Designing a minibinder against a DUF2750 domain-containing protein

The surface that this binder covers is assembled from helices, strands and loops. It mixes exposed aromatic and aliphatic side chains with many acidic ones, and belongs to a DUF2750 domain-containing protein from an unclassified Oleiphilus. The sequence used here may be just one domain of that protein. All structures and binding effects described below come from computation, not from experiment.

Target sequence: MTKQSLEQLSAMEPEDRYDYTIEQILEHKQLWVLINAQQDFITINYEEDAFSYLPMWPSKEAAVAISEFDQEVTAIAIPVDTFIDDLAEELDQAKIEIGVFPGADTSVWVCDATDFKHEIEDALKSL

Starting binder, 89 residues: SLNRERYEIEYPEDLDDEETERLAFKYAHLFRAASRDYYHDPGADEEDLEEVIDFLERIRDLFERFEGPAVRQARKQLERKLRRLRREQ

The predicted pose of the binder on its target:
Amino acid sequence: MTKQSLEQLSAMEPEDRYDYTIEQILEHKQLWVLINAQQDFITINYEEDAFSYLPMWPSKEAAVAISEFDQEVTAIAIPVDTFIDDLAEELDQAKIEIGVFPGADTSVWVCDATDFKHEIEDALKSL
Amino acid sequence: SLNRERYEIEYPEDLDDEETERLAFKYAHLFRAASRDYYHDPGADEEDLEEVIDFLERIRDLFERFEGPAVRQARKQLERKLRRLRREQ
Repeated sequence: MTKQSLEQLSAMEPEDRYDYTIEQILEHKQLWVLINAQQDFITINYEEDAFSYLPMWPSKEAAVAISEFDQEVTAIAIPVDTFIDDLAEELDQAKIEIGVFPGADTSVWVCDATDFKHEIEDALKSL
Repeated sequence: SLNRERYEIEYPEDLDDEETERLAFKYAHLFRAASRDYYHDPGADEEDLEEVIDFLERIRDLFERFEGPAVRQARKQLERKLRRLRREQ
């Protein structure tokens, strides 16, 4: 959608970016993540607090715009059905949470992978 | 049963904005972990559920002492978790 620029989206509150991301997933039936050269998912790790999250974005452009990683990264699309059927459970078992559309100020809404899955499933039922 | 940290909550009196954000981030992770551990424990019973709900309610009370975007977001997520857990009762 050209109505909301990436700059405007990145300046939104994390909750609003979360809602926007759900809407974009419903429209495009995919979400975006980053992988490294070894094809591993790029996660954000908080060692002092002993948790990690997988950042996710509503578009390729959003995923690549704010990526300041020390390694080479590539944005890939994950079909929403693959996330619902497979990836959400794998992340939950690995105790990796979801960071939805991290902003320019590093703020991000973090949730359980199964919660994100259920939000998407509920939203799909409402279509 | 639930994780080894025993659901203790620290009640700090005065925090600046950065400290408040970190508190919200820390306790949001903790209440997500407590809820997740309950759902993944096949031996969990009603007493375990009551303990998780009590922990989340005490975190909600803690969050009422502070303001800011991180606290607001954490409270919204916490209320969603409480609603789901209470349906199990």

The binder meets the target with its second and fourth helices. On helix 2, Phe25 rests on the target's Tyr46 and Phe51, His29 and Arg32 engage the target's Glu97, and Arg36 pairs with its Asp112. On helix 4, Gln73 and Gln77 lie against the target's Trp109, while Lys76, Lys81 and Arg84 form salt bridges to acidic target residues.

Every replacement is made in the binder. Each mutant is built from, and compared with, the best design so far, which we call the baseline.

The first mutant, F25K, is predicted to destabilize the complex severely. In helix 2 of the starting binder, Phe25 packs against the target's Tyr46 and Phe51. With lysine there, no reliable binding arrangement emerges, so there are no new contacts to inspect. A flexible, charged side chain is probably a poor substitute for a ring among these aromatic neighbors.

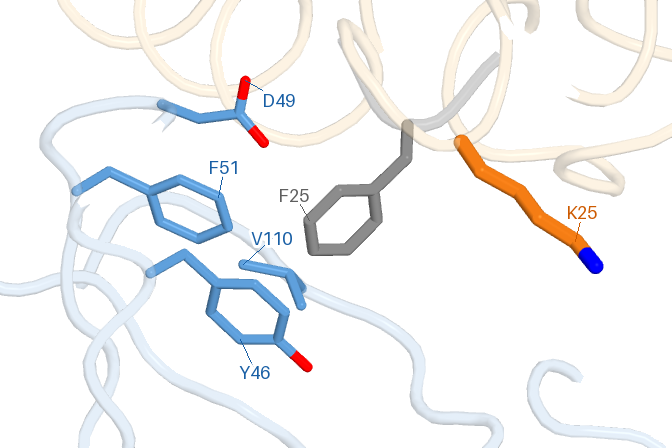
F25K laid onto the earlier design's pose near target Tyr46, Asp49, Phe51 and Val110, with the old side chain gray, the new one orange and target residues blue. Dashes in these pictures mark polar contacts in a single prediction; the text follows the consensus of the predictions, so the two can differ.

F31M, also in helix 2, is predicted to be helpful. Neither phenylalanine nor methionine keeps a consistent contact with the target, so the interface does not explain the gain. An effect on the binder's own packing is possible. Met31 is carried forward into the new baseline.

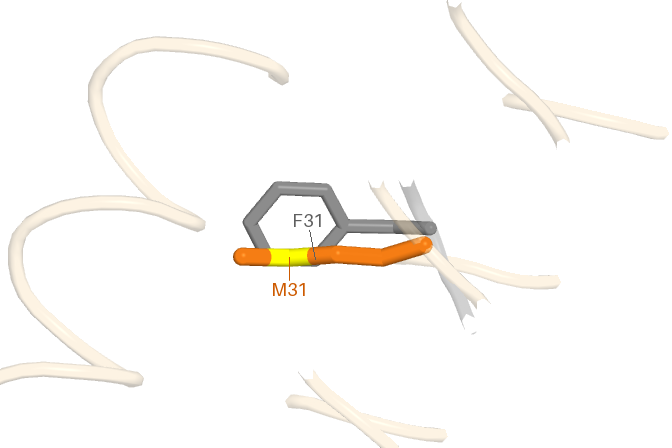
F31M, with no target residue close enough to be drawn.

Next comes R36V, which is predicted to be very harmful. Arg36 in helix 2 forms a salt bridge with Asp112 in a target loop. Valine is short and uncharged and cannot make that pairing, which may be why this mutant cannot be placed on the target with confidence.

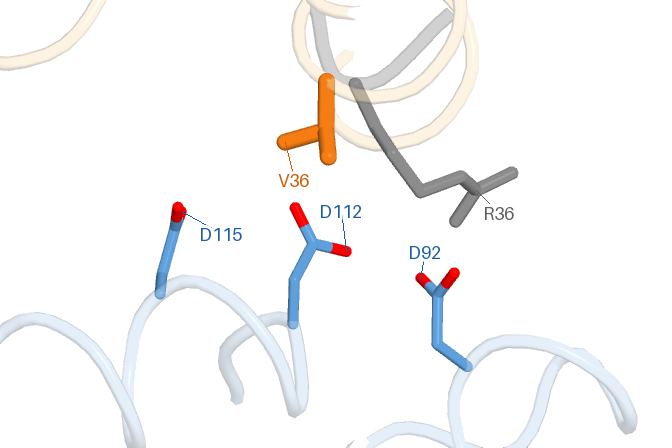
R36V laid onto the earlier design's pose, with target Asp92, Asp112 and Asp115.

R84L is predicted to destabilize the complex. The salt bridge from Arg84 in helix 4 to the target's Asp115 disappears, and leucine finds no lasting partner. Elsewhere, binder Arg80 gains a salt bridge to target Glu119, while binder Glu21 loses its hydrogen bond to target Thr106. In this setting, the new pairing apparently does not cover the losses.

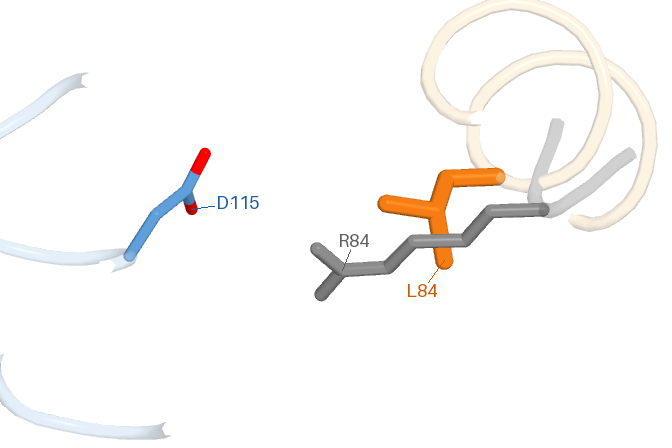
R84L shown with the target's Asp115.

For F25L, the prediction is a harmful effect. In the current baseline, Phe25 lies against the target's Tyr46 and Val108, whereas leucine only grazes Tyr46 and Phe51. Leucine keeps the nonpolar character, and the penalty is milder than lysine's was, but it seems to fill this space less well than a broad ring.

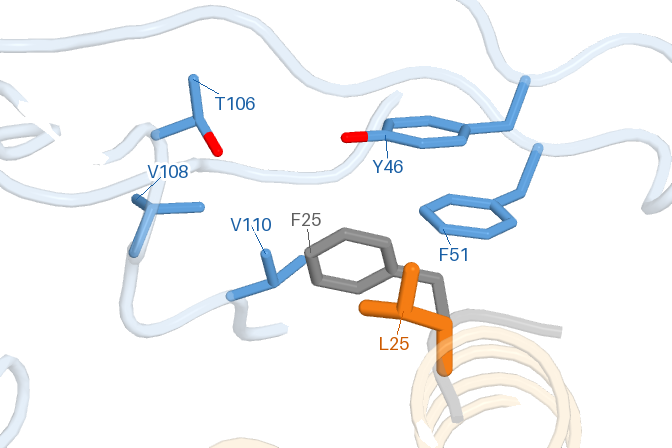
F25L among target Tyr46, Phe51, Thr106, Val108 and Val110.

Combining H29R, S35V and D61E is predicted to destabilize the complex greatly. His29 in helix 2 leans on the target's Phe51 and hydrogen bonds to its Glu97, both in strands. Binder Ser35 in helix 2 and Asp61 in helix 3 have no regular target partners. The mutant yields no trustworthy pose. Suspicion falls on position 29, though this mutant cannot separate the three effects.

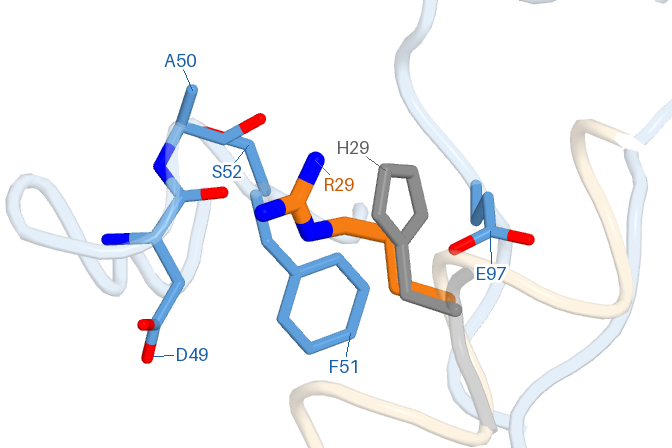
H29R laid onto the earlier design's pose, with target Asp49, Ala50, Phe51, Ser52 and Glu97.

H29R alone is predicted to be very harmful as well. Again the complex is too uncertain to model, so this replacement suffices to cause the damage. Arginine might seem a natural partner for the target's Glu97, but histidine offers a compact ring that can both lie on target Phe51 and make the hydrogen bond. The longer arginine presumably cannot meet both geometric demands.

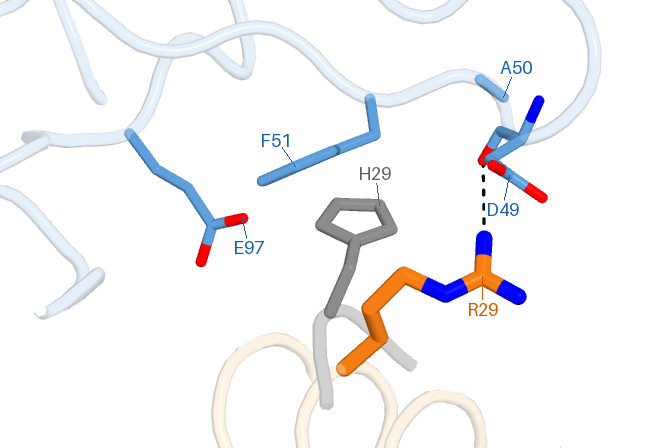
H29R beside target Asp49, Ala50, Phe51 and Glu97.

A large destabilization is predicted for Q77R. Gln77 in helix 4 sits against the target's Trp109 and hydrogen bonds to the backbone of its Val110, and the arginine mutant has no dependable pose. This close approach to a target loop may leave little room for a longer, charged group, however acidic the wider surface is.

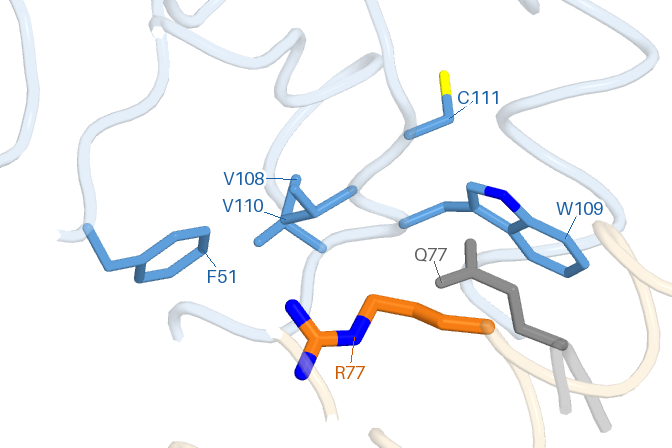
Q77R with target Phe51, Val108, Trp109, Val110 and Cys111.

E21M is predicted to harm the complex badly. Glu21 in helix 2 hydrogen bonds to the target's Thr106, a role for which methionine is poorly suited, and the mutant's placement is unresolved. That bond is probably not the whole explanation, since R84L also lost it at a smaller cost.

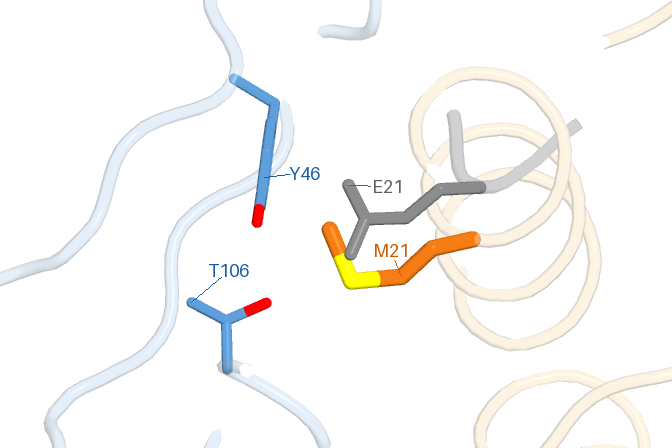
E21M near the target's Tyr46 and Thr106.

With K81L, the complex is predicted to become much less stable. Lys81 in helix 4 forms salt bridges to the target's Asp112 and Asp115. Leucine would put a hydrocarbon beside these carboxylates and remove their positive partner, a plausible reason that no convincing pose is found.

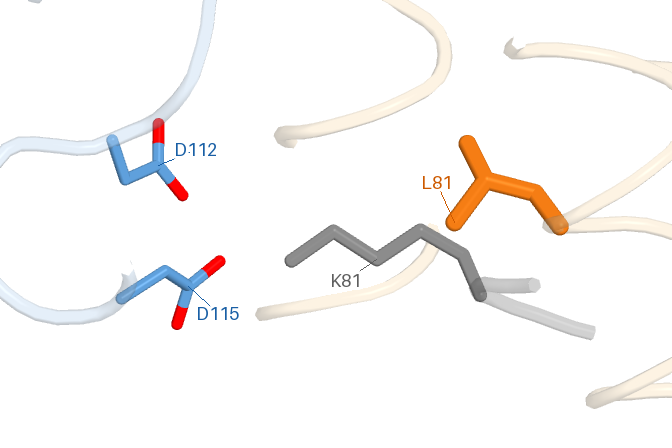
K81L facing the target's Asp112 and Asp115.

The mutant carrying H29R, A70V and E79G is predicted to be strongly destabilized. Ala70 and Glu79 in binder helix 4 make no persistent target contact, while His29 is the ring that joins target Phe51 and Glu97. No credible pose results, just as with H29R alone. We therefore learn little about the other two replacements, except that they do not rescue it.

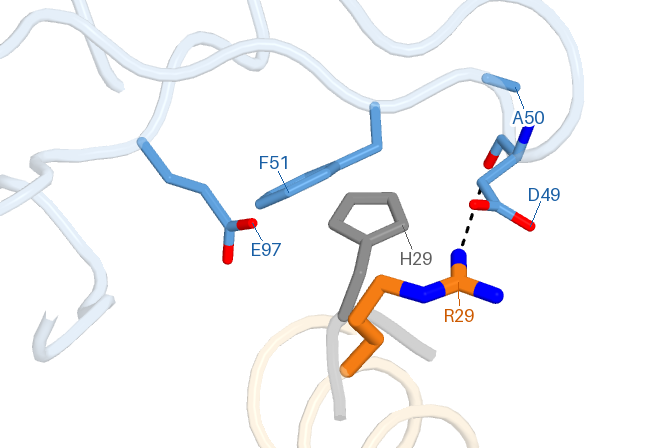
H29R in the vicinity of target Asp49, Ala50, Phe51 and Glu97.

Together, R22W, R32V and R80K are predicted to be highly harmful. In helix 2, Arg22 pairs with the target's Glu48 and Asp49. Arg32 packs along target Glu97, Val110 and Cys111, forms a salt bridge with Glu97 and hydrogen bonds to the Val110 backbone. In helix 4, Arg80 pairs with target Glu15. The mutant cannot be positioned reliably. Lysine at least preserves charge, whereas tryptophan and valine do not, but no single replacement can be blamed.

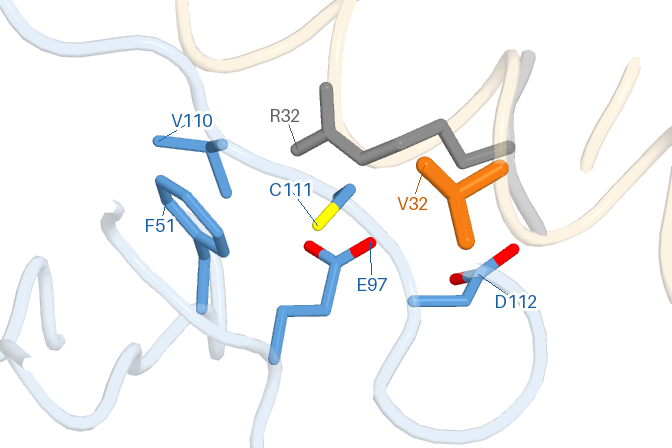
R32V laid onto the earlier design's pose, with target Phe51, Glu97, Val110, Cys111 and Asp112.

R22H, F25A and R32H, made at once, are predicted to destabilize the complex sharply. Histidine is shorter than arginine and usually neutral, so it is unlikely to reproduce the links from position 22 to target Glu48 and Asp49, or from position 32 to target Glu97. Alanine removes the ring that covers target Tyr46 and Val108. The pose is again uncertain, and the individual costs are unknown.

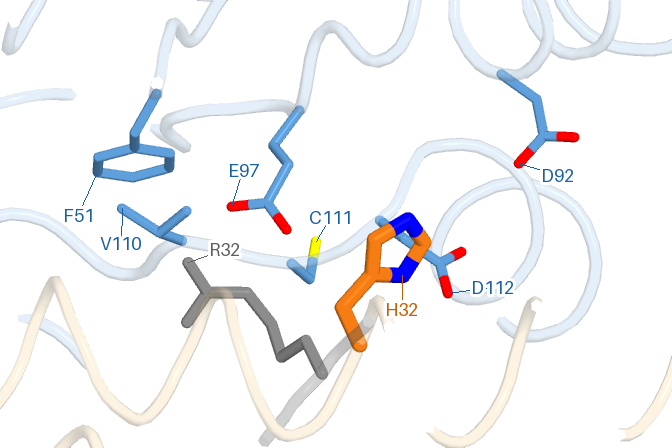
R32H with target Phe51, Asp92, Glu97, Val110, Cys111 and Asp112.

The combination of F25L, R36V and R84L is predicted to stabilize the complex greatly, although each was predicted to be harmful alone on this same baseline. The binder now sits differently. Leu25 gives up the packing on target Tyr46 and Val108 and merely brushes Glu47. Val36 trades the salt bridge to target Asp112 for packing against Asp92 and Asp112. Leu84 likewise trades its predecessor's salt bridge for packing against target Asp115 and Glu119.

The shift also brings binder Tyr39 against the target's Thr114 and His118, with a hydrogen bond to Asp115. Lost are the hydrogen bonds from binder Glu21 to target Thr106 and from binder Gln77 to the target's Val110 backbone, along with binder Lys26's contact with target Asp49. A reasonable inference is that three smaller side chains together permit a fit that none reaches singly. The credit belongs to the set, and all three enter the baseline.

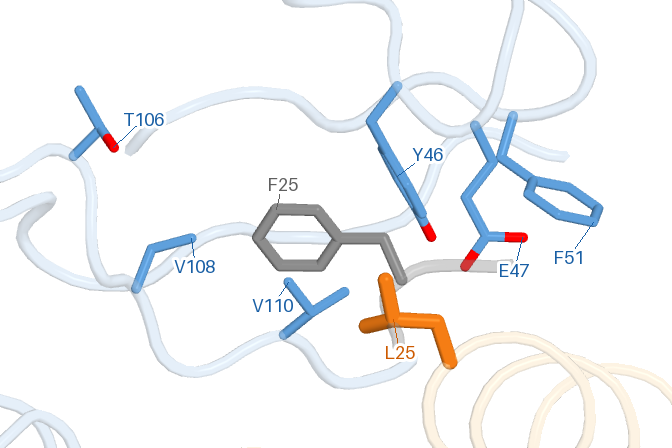
F25L with target Tyr46, Glu47, Phe51, Thr106, Val108 and Val110.

Q73L is predicted to stabilize the complex. Gln73 in helix 4 touches the target's Pro14 and hydrogen bonds to the backbone of its Val108. Leucine gives up that bond but packs against both Pro14 and Trp109. These rings offer a nonpolar surface, which leucine appears to use better than glutamine does. Leu73 joins the baseline.

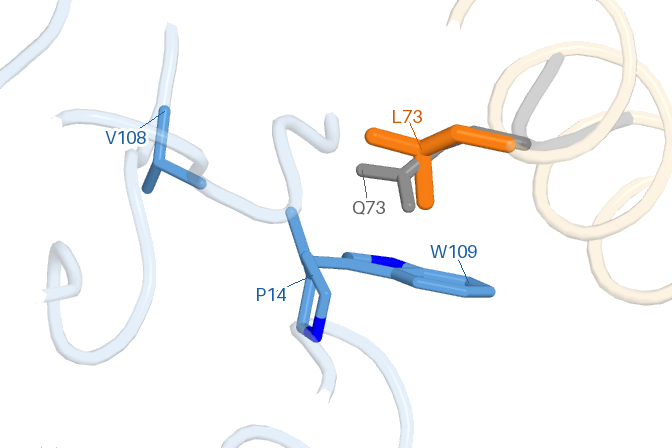
Q73L beside target Pro14, Val108 and Trp109.

L73Y is predicted to be very harmful. Tyrosine keeps the contact with target Pro14 but loses Trp109. Elsewhere, binder Lys81 gains packing on target Asp115, and binder Arg80 loses packing on target Glu119. The large, rigid ring probably cannot settle where leucine does.

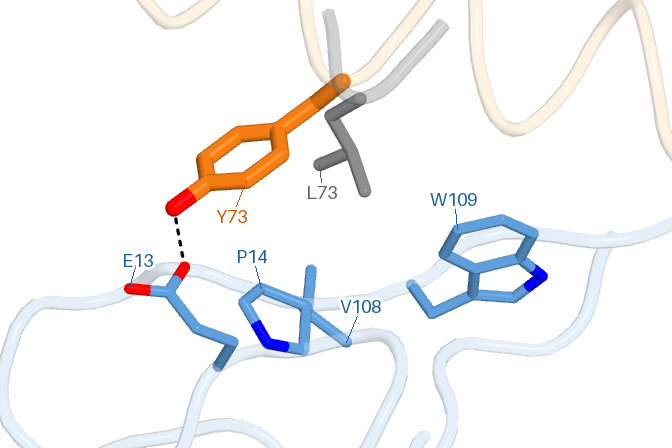
L73Y with target Glu13, Pro14, Val108 and Trp109.

The prediction for L73S is a major destabilization. Serine maintains neither of leucine's contacts with target Pro14 and Trp109, and binder His29 also loses its hydrogen bond to target Glu97. A small polar group seems to lack both the reach and the nonpolar surface needed here.

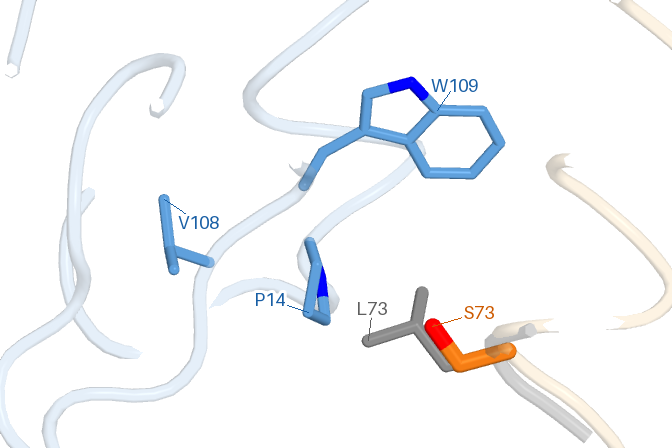
L73S near target Pro14, Val108 and Trp109.

L73V, too, is predicted to destabilize the complex substantially. Valine is hydrophobic, yet it keeps no steady hold on target Pro14 or Trp109. It is a carbon shorter than leucine and branches next to the backbone, which suggests that length and shape matter as well as hydrophobicity. Leu73 stays.

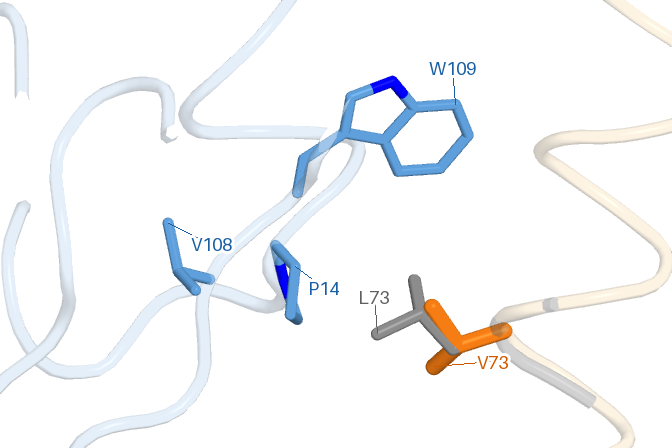
L73V shown against target Pro14, Val108 and Trp109.

The best design overall is the baseline reached with Q73L, carrying F25L, F31M, R36V, Q73L and R84L. Its interface is modelled with confidence, and it is predicted to form a much more stable complex than the starting binder.

Final binder: SLNRERYEIEYPEDLDDEETERLALKYAHLMRAASVDYYHDPGADEEDLEEVIDFLERIRDLFERFEGPAVRLARKQLERKLRLLRREQ

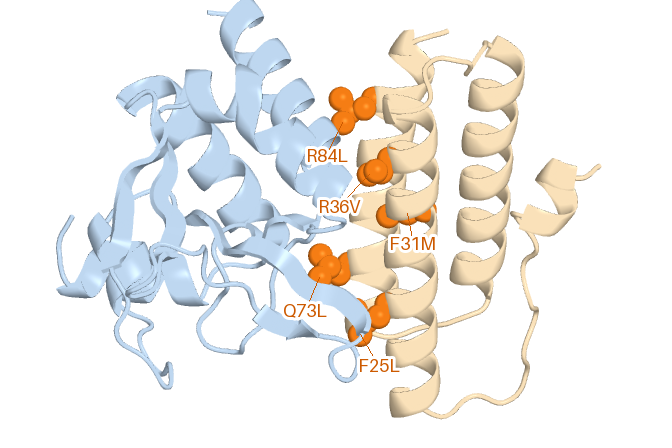
The whole final complex, with the target pale blue, the binder pale orange and side chains that differ from the start as orange spheres.

What does this target want from a binder? On helix 2, the predictions favor a compact polar ring, His29, against target Phe51 and Glu97. Beside it, the long, positive Arg32 reaches target Tyr46, Glu97, Val110 and Cys111, though it was never replaced alone. Farther along, binder Tyr39 lies on target Thr114 and His118, Asp37 pairs with target Lys95, and His40 meets target Glu89 and Asp92. These last three roles are seen in the model but untested by replacement.

On helix 4, the predictions favor leucine at position 73 against target Pro14 and Trp109, glutamine at 77 against Trp109, and a positive Lys81 between target Asp112 and Asp115. Other basic binder residues complement the acidic surface: Lys76 pairs with target Glu15, Arg80 with Glu15, Asp19 and Glu119, and Arg87 with Asp122.

The smaller nonpolar Leu25, Val36 and Leu84 are favored as a set, so avoid introducing them singly. Met31 is favored without an evident interface reason. The predictions also argue against arginine at 29 or 77, leucine at 81, and tyrosine, serine or valine at 73, and, at least in the earlier pose, against lysine at 25 and methionine at 21. Positive charge appears to suit this target only where the side chain also fits.